# Interface mutations in an antibody Fv against an Lrp/AsnC family regulator

The target is an Lrp/AsnC family transcriptional regulator from Pseudomonadota.

Target sequence: MKQAGILRIVAVVDPTEVRYKADAMIGIKVAPGYSVEQVSKRLGESPDVVYILWVTGRYDLLIEIVTNDMQKFHQFLEKEIHSQPDIAASETMSVLKNFKNQFLLKYDWN

Starting Fv, numbered sequentially along each chain: VH: QVQLQQSGPGLVKPSGTLSLTCAVSGASIGGRDFWSWVRQSPGRGLEWIGGIVPAINTNYSPSLKSRVTMSVDQPKNQFSLHLTSVTAADTAVYYCARHRGNNAYWGQGTLVTVSS VL: DIQLTQSPSSLSVSVGDRVTITCRASQAIDYSLAWYQQKPGKAPKLLLYAADWLQSGVPSRFSGSGSGTDFTLTISSLQPEDFATYYCQHYDELLFFGGGTKVEIK

All structures here are computed rather than measured, so every effect on binding is a prediction.

(1) The first candidate is heavy-chain R100→W + light-chain E93→G. R100 hydrogen-bonds to the backbone of target S83 and rests on P85, while E93 lies against target Y34 and S35. Introducing the pair is predicted to lower binding, and the starting Fv remains the working design. No reliable complex emerges, so either the bulky indole or the missing glutamate could be responsible.

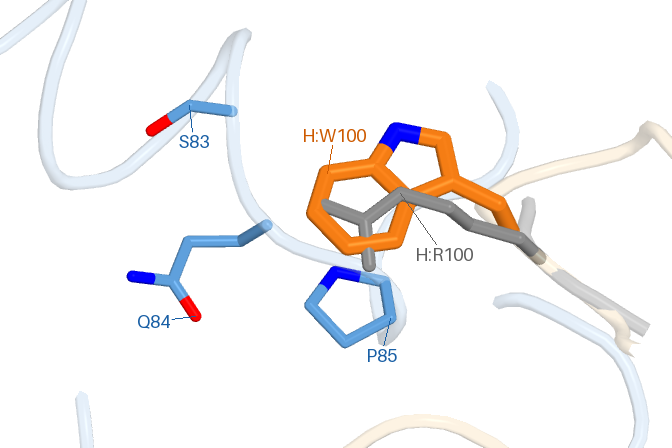
Heavy-chain R100→W beside target S83, Q84 and P85, with the old side chain gray, the new one orange and target residues blue. These views use one predicted model apiece and draw its polar contacts as dashes; the text goes by what most predictions agree on, which may be fewer bonds.

(2) Heavy-chain G101→W replaces a glycine that shares a backbone hydrogen bond with target P85. For this mutation, predicted binding is lower, and glycine stays. The Fv cannot be placed with confidence, probably because an indole does not fit where the two backbones approach so closely.

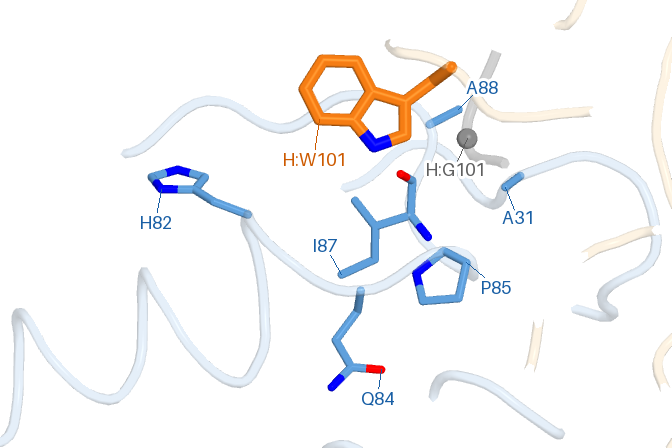
Heavy-chain G101→W with target A31, P85, I87 and A88.

(3) In heavy-chain V53→I + light-chain D30→S, the valine touches target Y34 and the aspartate sits near the similarly charged target D60. What happens to modelled binding is that it goes up, making this the working design. I53 still meets Y34, and S30 grazes target G57. Heavy-chain F34 gains a backbone hydrogen bond to target Y34, and heavy-chain I56 reaches target Q38. Fuller packing or relief of local repulsion may explain the gain.

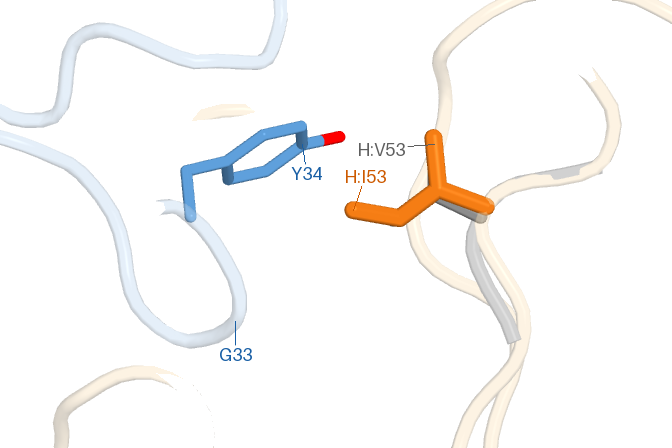
Heavy-chain V53→I with target G33 and Y34.

(4) Heavy-chain I56→T alters the CDR-H2 residue now resting on target Q38. Introducing it is expected to leave binding about the same, and isoleucine is retained. Threonine only brushes Q38, and light-chain L95 loses contact with target P32, suggesting that neither contact contributes much here.

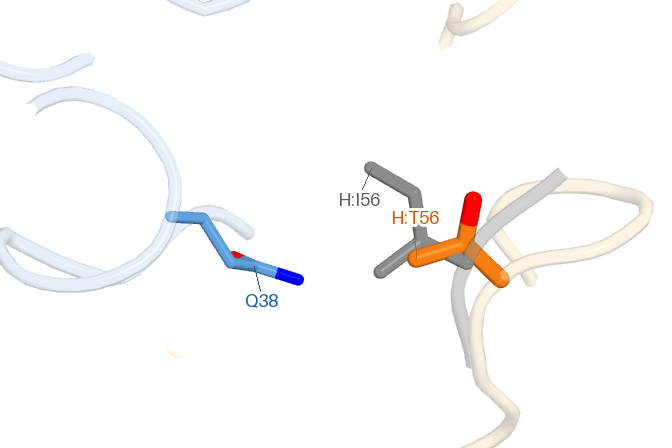
Heavy-chain I56→T with target Q38.

(5) Heavy-chain D33→W + light-chain W53→Q changes an aspartate that skims target Y34 and P85 and a tryptophan lying against target Y59 and A89. For this pair, computed binding is much lower, and neither mutation is kept. With no dependable pose, crowding in CDR-H1 cannot be distinguished from lost packing in CDR-L2.

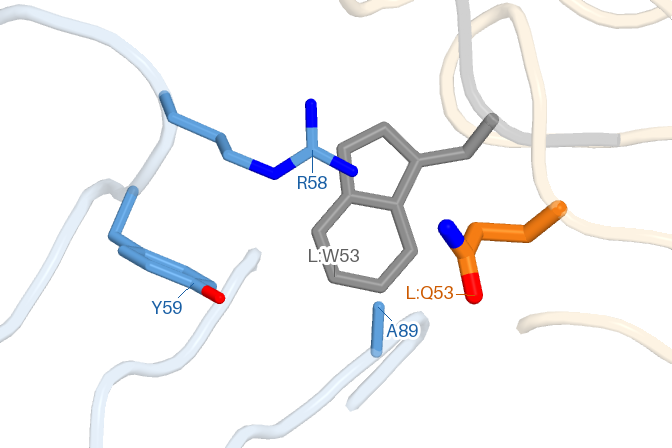
Light-chain W53→Q with target R58, Y59 and A89.

(6) Light-chain Y31→W + L95→Y enlarges residues that contact target G57 and P32, respectively. Predicted binding goes down, so the working design stands. The arrangement of the complex becomes uncertain, perhaps because one of the larger side chains lacks room.

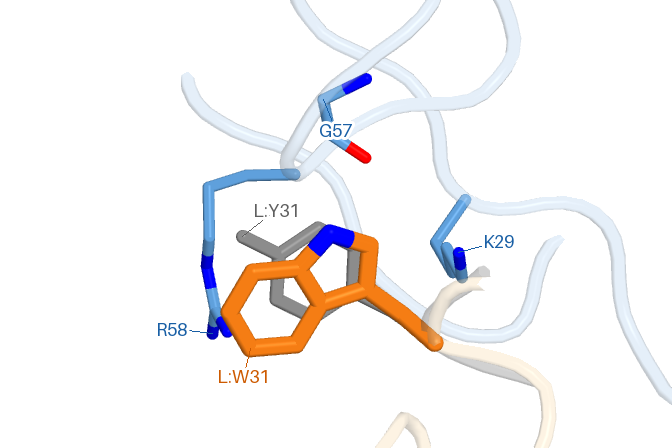
Light-chain Y31→W with target K29, G57 and R58.

(7) The next candidate is light-chain W53→I + Y91→V + D92→Y. W53 touches target Y59 and A89, Y91 touches target P32, and D92 bonds backbone to backbone with target G33. Introducing all three is predicted to lower binding, and they are dropped. V91 and Y92 preserve those contacts, but I53 has no lasting partner. Light-chain Y49 leaves target A89, while light-chain S30 gains a bond to the target G57 backbone. Reduced packing or the lost negative charge may contribute.

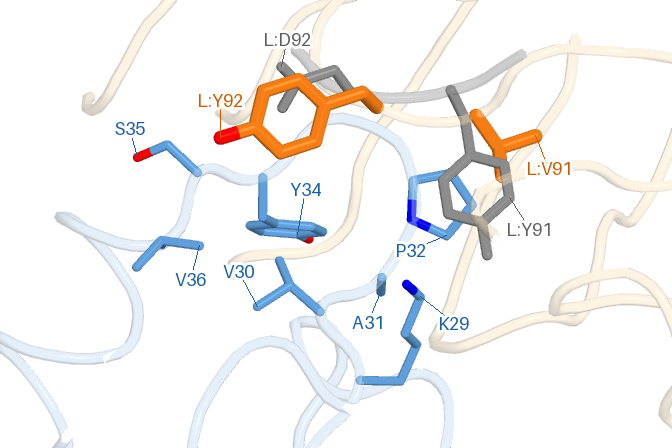
Light-chain Y91→V + D92→Y with target K29, V30, P32 and Y34.

(8) Light-chain Y91→W enlarges the CDR-L3 ring that sits against target P32. For this mutation, modelled binding is higher, and it enters the working design. W91 contacts both target P32 and K29 and hydrogen-bonds to the V30 backbone, while light-chain S32 gains a bond to K29. The indole's broad face and NH donor appear to outweigh the lost contacts of heavy-chain I56 with target Q38 and light-chain Y49 with target A89.

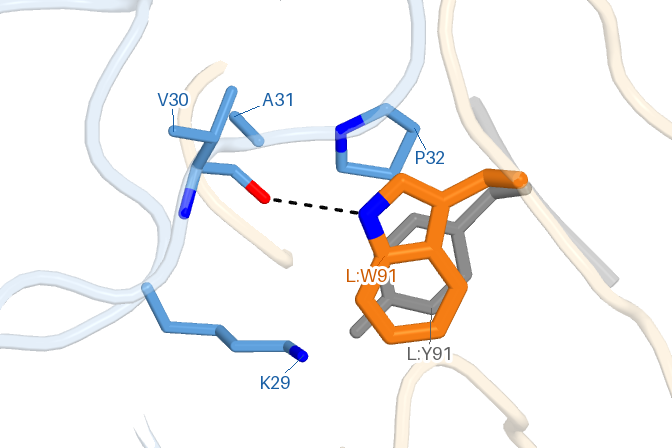
Light-chain Y91→W with target K29, V30, A31 and P32.

(9) Light-chain D52→F + W53→G replaces an aspartate salt-bridged to target R58 and a tryptophan spanning target R58, Y59 and A89. What happens to computed binding is that it falls sharply, and the pair is discarded. Neither new residue holds a contact, and the pose shifts, separating heavy-chain F34 from target Y34 and light-chain L95 from target P32. Losing the salt bridge and packing together plausibly unmoors CDR-L2.

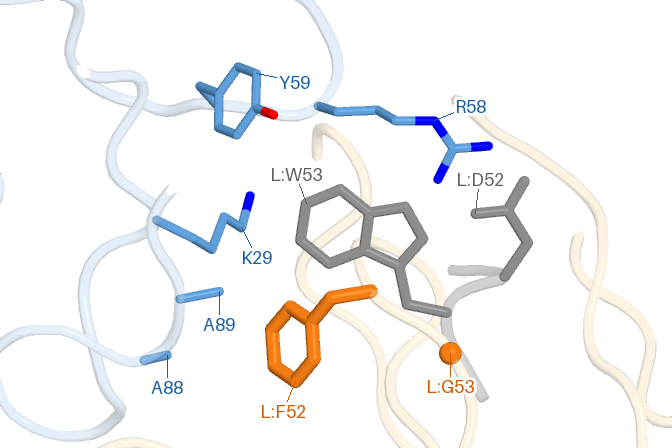
Light-chain D52→F + W53→G with target R58, Y59 and A89.

(10) In heavy-chain G31→S + light-chain S30→E, the glycine has no persistent target contact and the serine bonds to the target G57 backbone. Introducing both is predicted to raise binding greatly, and they are carried forward. E30 keeps that bond and adds packing against target T56, while S31 grazes target P85. Heavy-chain H99 now meets target P32, although heavy-chain F34 leaves target Y34 and light-chain W91 leaves target K29. Glutamate restores the charge removed in candidate 3, but its longer reach may avoid target D60. Either mutation could underlie the gain.

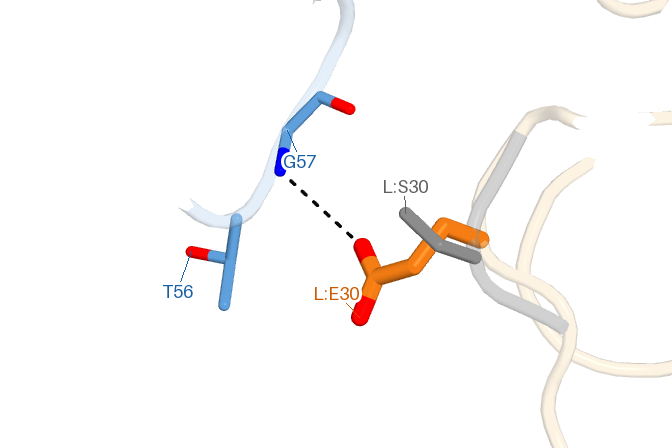
Light-chain S30→E with target T56 and G57.

(11) Heavy-chain R32→L + light-chain W53→R alters CDR-H1 and CDR-L2. R32, though near the positive target R42, hydrogen-bonds to target Y34 and Q84, rests on P85 and forms a salt bridge with D86. W53 covers target K29, R58, Y59 and A89. For this pair, expected binding is far lower, and the working design is unchanged. No trustworthy pose results. Leucine cannot make arginine's polar side-chain contacts, and the new arginine may be repelled by target K29 and R58.

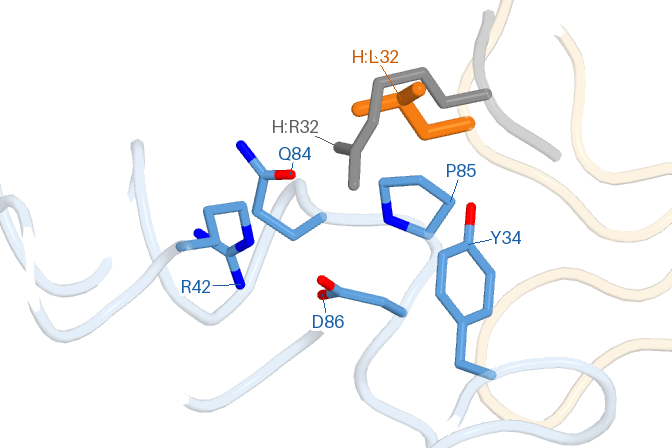
Heavy-chain R32→L, overlaid on the earlier design's pose, with target Y34, R42, Q84, P85 and D86.

(12) Light-chain Y31→Q + D92→S replaces the ring lying on target G57 and R58 and the aspartate whose backbone bonds to target G33. Modelled binding drops steeply, and both are rejected. S92 keeps the bond, but Q31 only skims target K29, G57 and R58. Light-chain E30 and S32 lose their hydrogen bonds to the target, although light-chain A50 gains contact with K29. The ring may help hold CDR-L1 in place, though the lost aspartate could also matter.

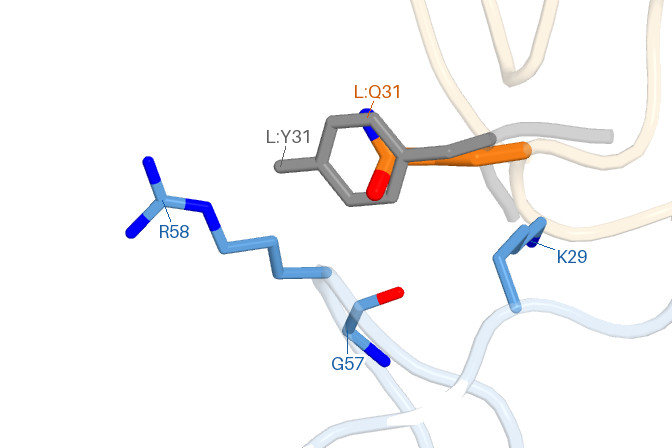
Light-chain Y31→Q with target K29, G57 and R58.

(13) Light-chain Y31→W, now alone, exchanges the aromatic residue against target G57 and R58. Introducing it is predicted to leave binding essentially intact, and tyrosine stays. Tryptophan makes the same contacts, so either ring seems to serve. This casts suspicion on light-chain L95→Y in candidate 6, although the surrounding design has since changed.

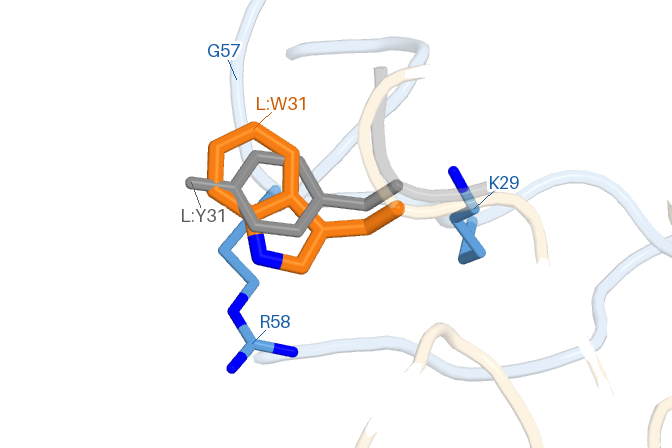
Light-chain Y31→W with target K29, G57 and R58.

(14) Heavy-chain R32→Y + light-chain Y31→L changes the arginine bonded to target Y34, Q84 and D86 and the tyrosine on target G57 and R58. For this pair, computed binding is much lower, and it is set aside. Y32 keeps the backbone bond and lies against target Y34, P85 and D86, but lacks the Q84 bond and the salt bridge. L31 touches only R58. Heavy-chain F34 and light-chain W91 recover hydrogen bonds, while light-chain E30 loses its own and heavy-chain H99 leaves target P32. Packing may substitute poorly for charge pairing, or leucine for a flat ring.

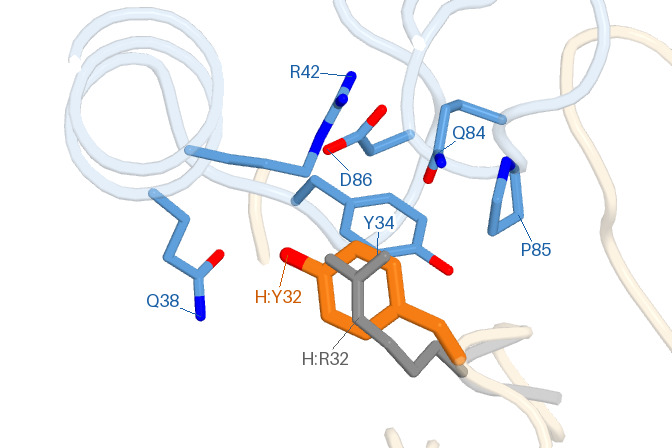
Heavy-chain R32→Y with target Y34, Q84, P85 and D86.

(15) In heavy-chain S31→D + light-chain D92→L, the serine lightly touches target P85 and the aspartate shares a backbone bond with target G33. What happens to predicted binding is that it goes far down, so the working design holds. D31 has no stable contact, while L92 retains the bond. Light-chain W91 gains target A88, and heavy-chain H99 loses target P32. These modest changes do not explain so large a drop.

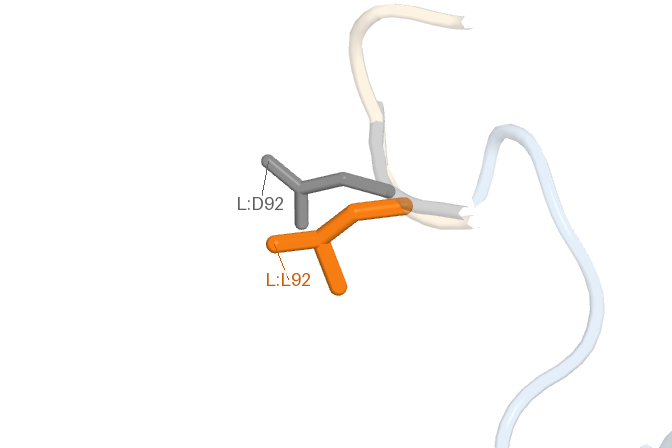
Close-up of light-chain D92→L.

(16) This candidate combines heavy-chain G101→A + heavy-chain A104→V + light-chain W53→T. G101 bonds to the target P85 backbone, A104 has no regular target contact, and W53 covers target K29, R58, Y59 and A89. Introducing the three is expected to raise binding, and all are adopted. A101 preserves the bond, neither V104 nor T53 steadily engages the target, and heavy-chain N57 gains a bond to the target G33 backbone. Alanine may stiffen CDR-H3 without tryptophan's bulk, but no mutation can be credited alone. The W53 packing appears dispensable in this setting.

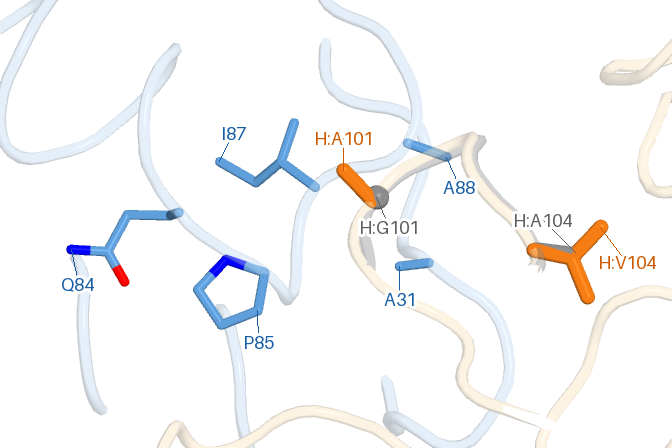
Heavy-chain G101→A + A104→V with target Q84, P85, I87 and A88.

Candidate 16 is the best design overall, with a confidently modelled interface and predicted binding far above that of the start. It carries heavy-chain G31→S + V53→I + G101→A + A104→V and light-chain D30→E + W53→T + Y91→W.

Final sequence: VH: QVQLQQSGPGLVKPSGTLSLTCAVSGASIGSRDFWSWVRQSPGRGLEWIGGIIPAINTNYSPSLKSRVTMSVDQPKNQFSLHLTSVTAADTAVYYCARHRANNVYWGQGTLVTVSS VL: DIQLTQSPSSLSVSVGDRVTITCRASQAIEYSLAWYQQKPGKAPKLLLYAADTLQSGVPSRFSGSGSGTDFTLTISSLQPEDFATYYCQHWDELLFFGGGTKVEIK

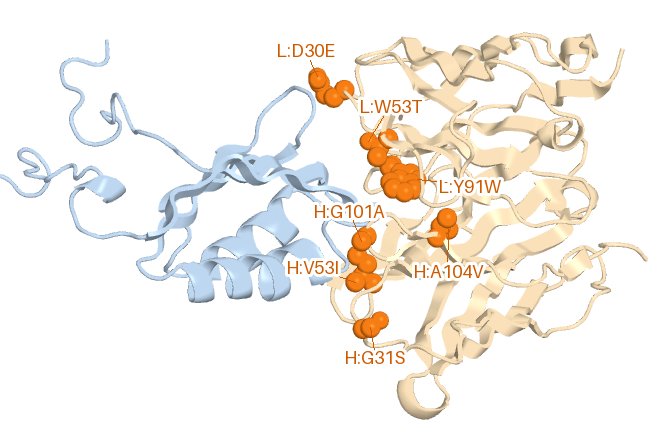
The final complex, with the target pale blue, the binder pale orange and side chains that differ from the start as orange spheres.

The predictions favor a binder that engages three patches of this target. Around target P32 to Y34, they favor aromatic and aliphatic packing from heavy-chain F34, I53 and H99 and light-chain W91 and L95, with W91 the only improvement isolated by a single mutation. Along target S83 to D86, they favor arginines at heavy-chain 32 and 100 for polar contacts, and a small residue at heavy-chain 101 that lets the backbones meet. At target T56 to R58, they favor light-chain glutamate at 30, an aromatic ring at 31 and aspartate at 52 for the salt bridge.

The predictions disfavor bulk at heavy-chain 101 and possibly light-chain 95. They also argue against replacing heavy-chain R32 or R100, or light-chain D52, D92 or E93, although that evidence comes only from combined mutations. Light-chain 53, despite its broad contacts as tryptophan, need not stay large. On balance, the predictions favor keeping the salt bridges and backbone hydrogen bonds and adding size only where the target leaves room.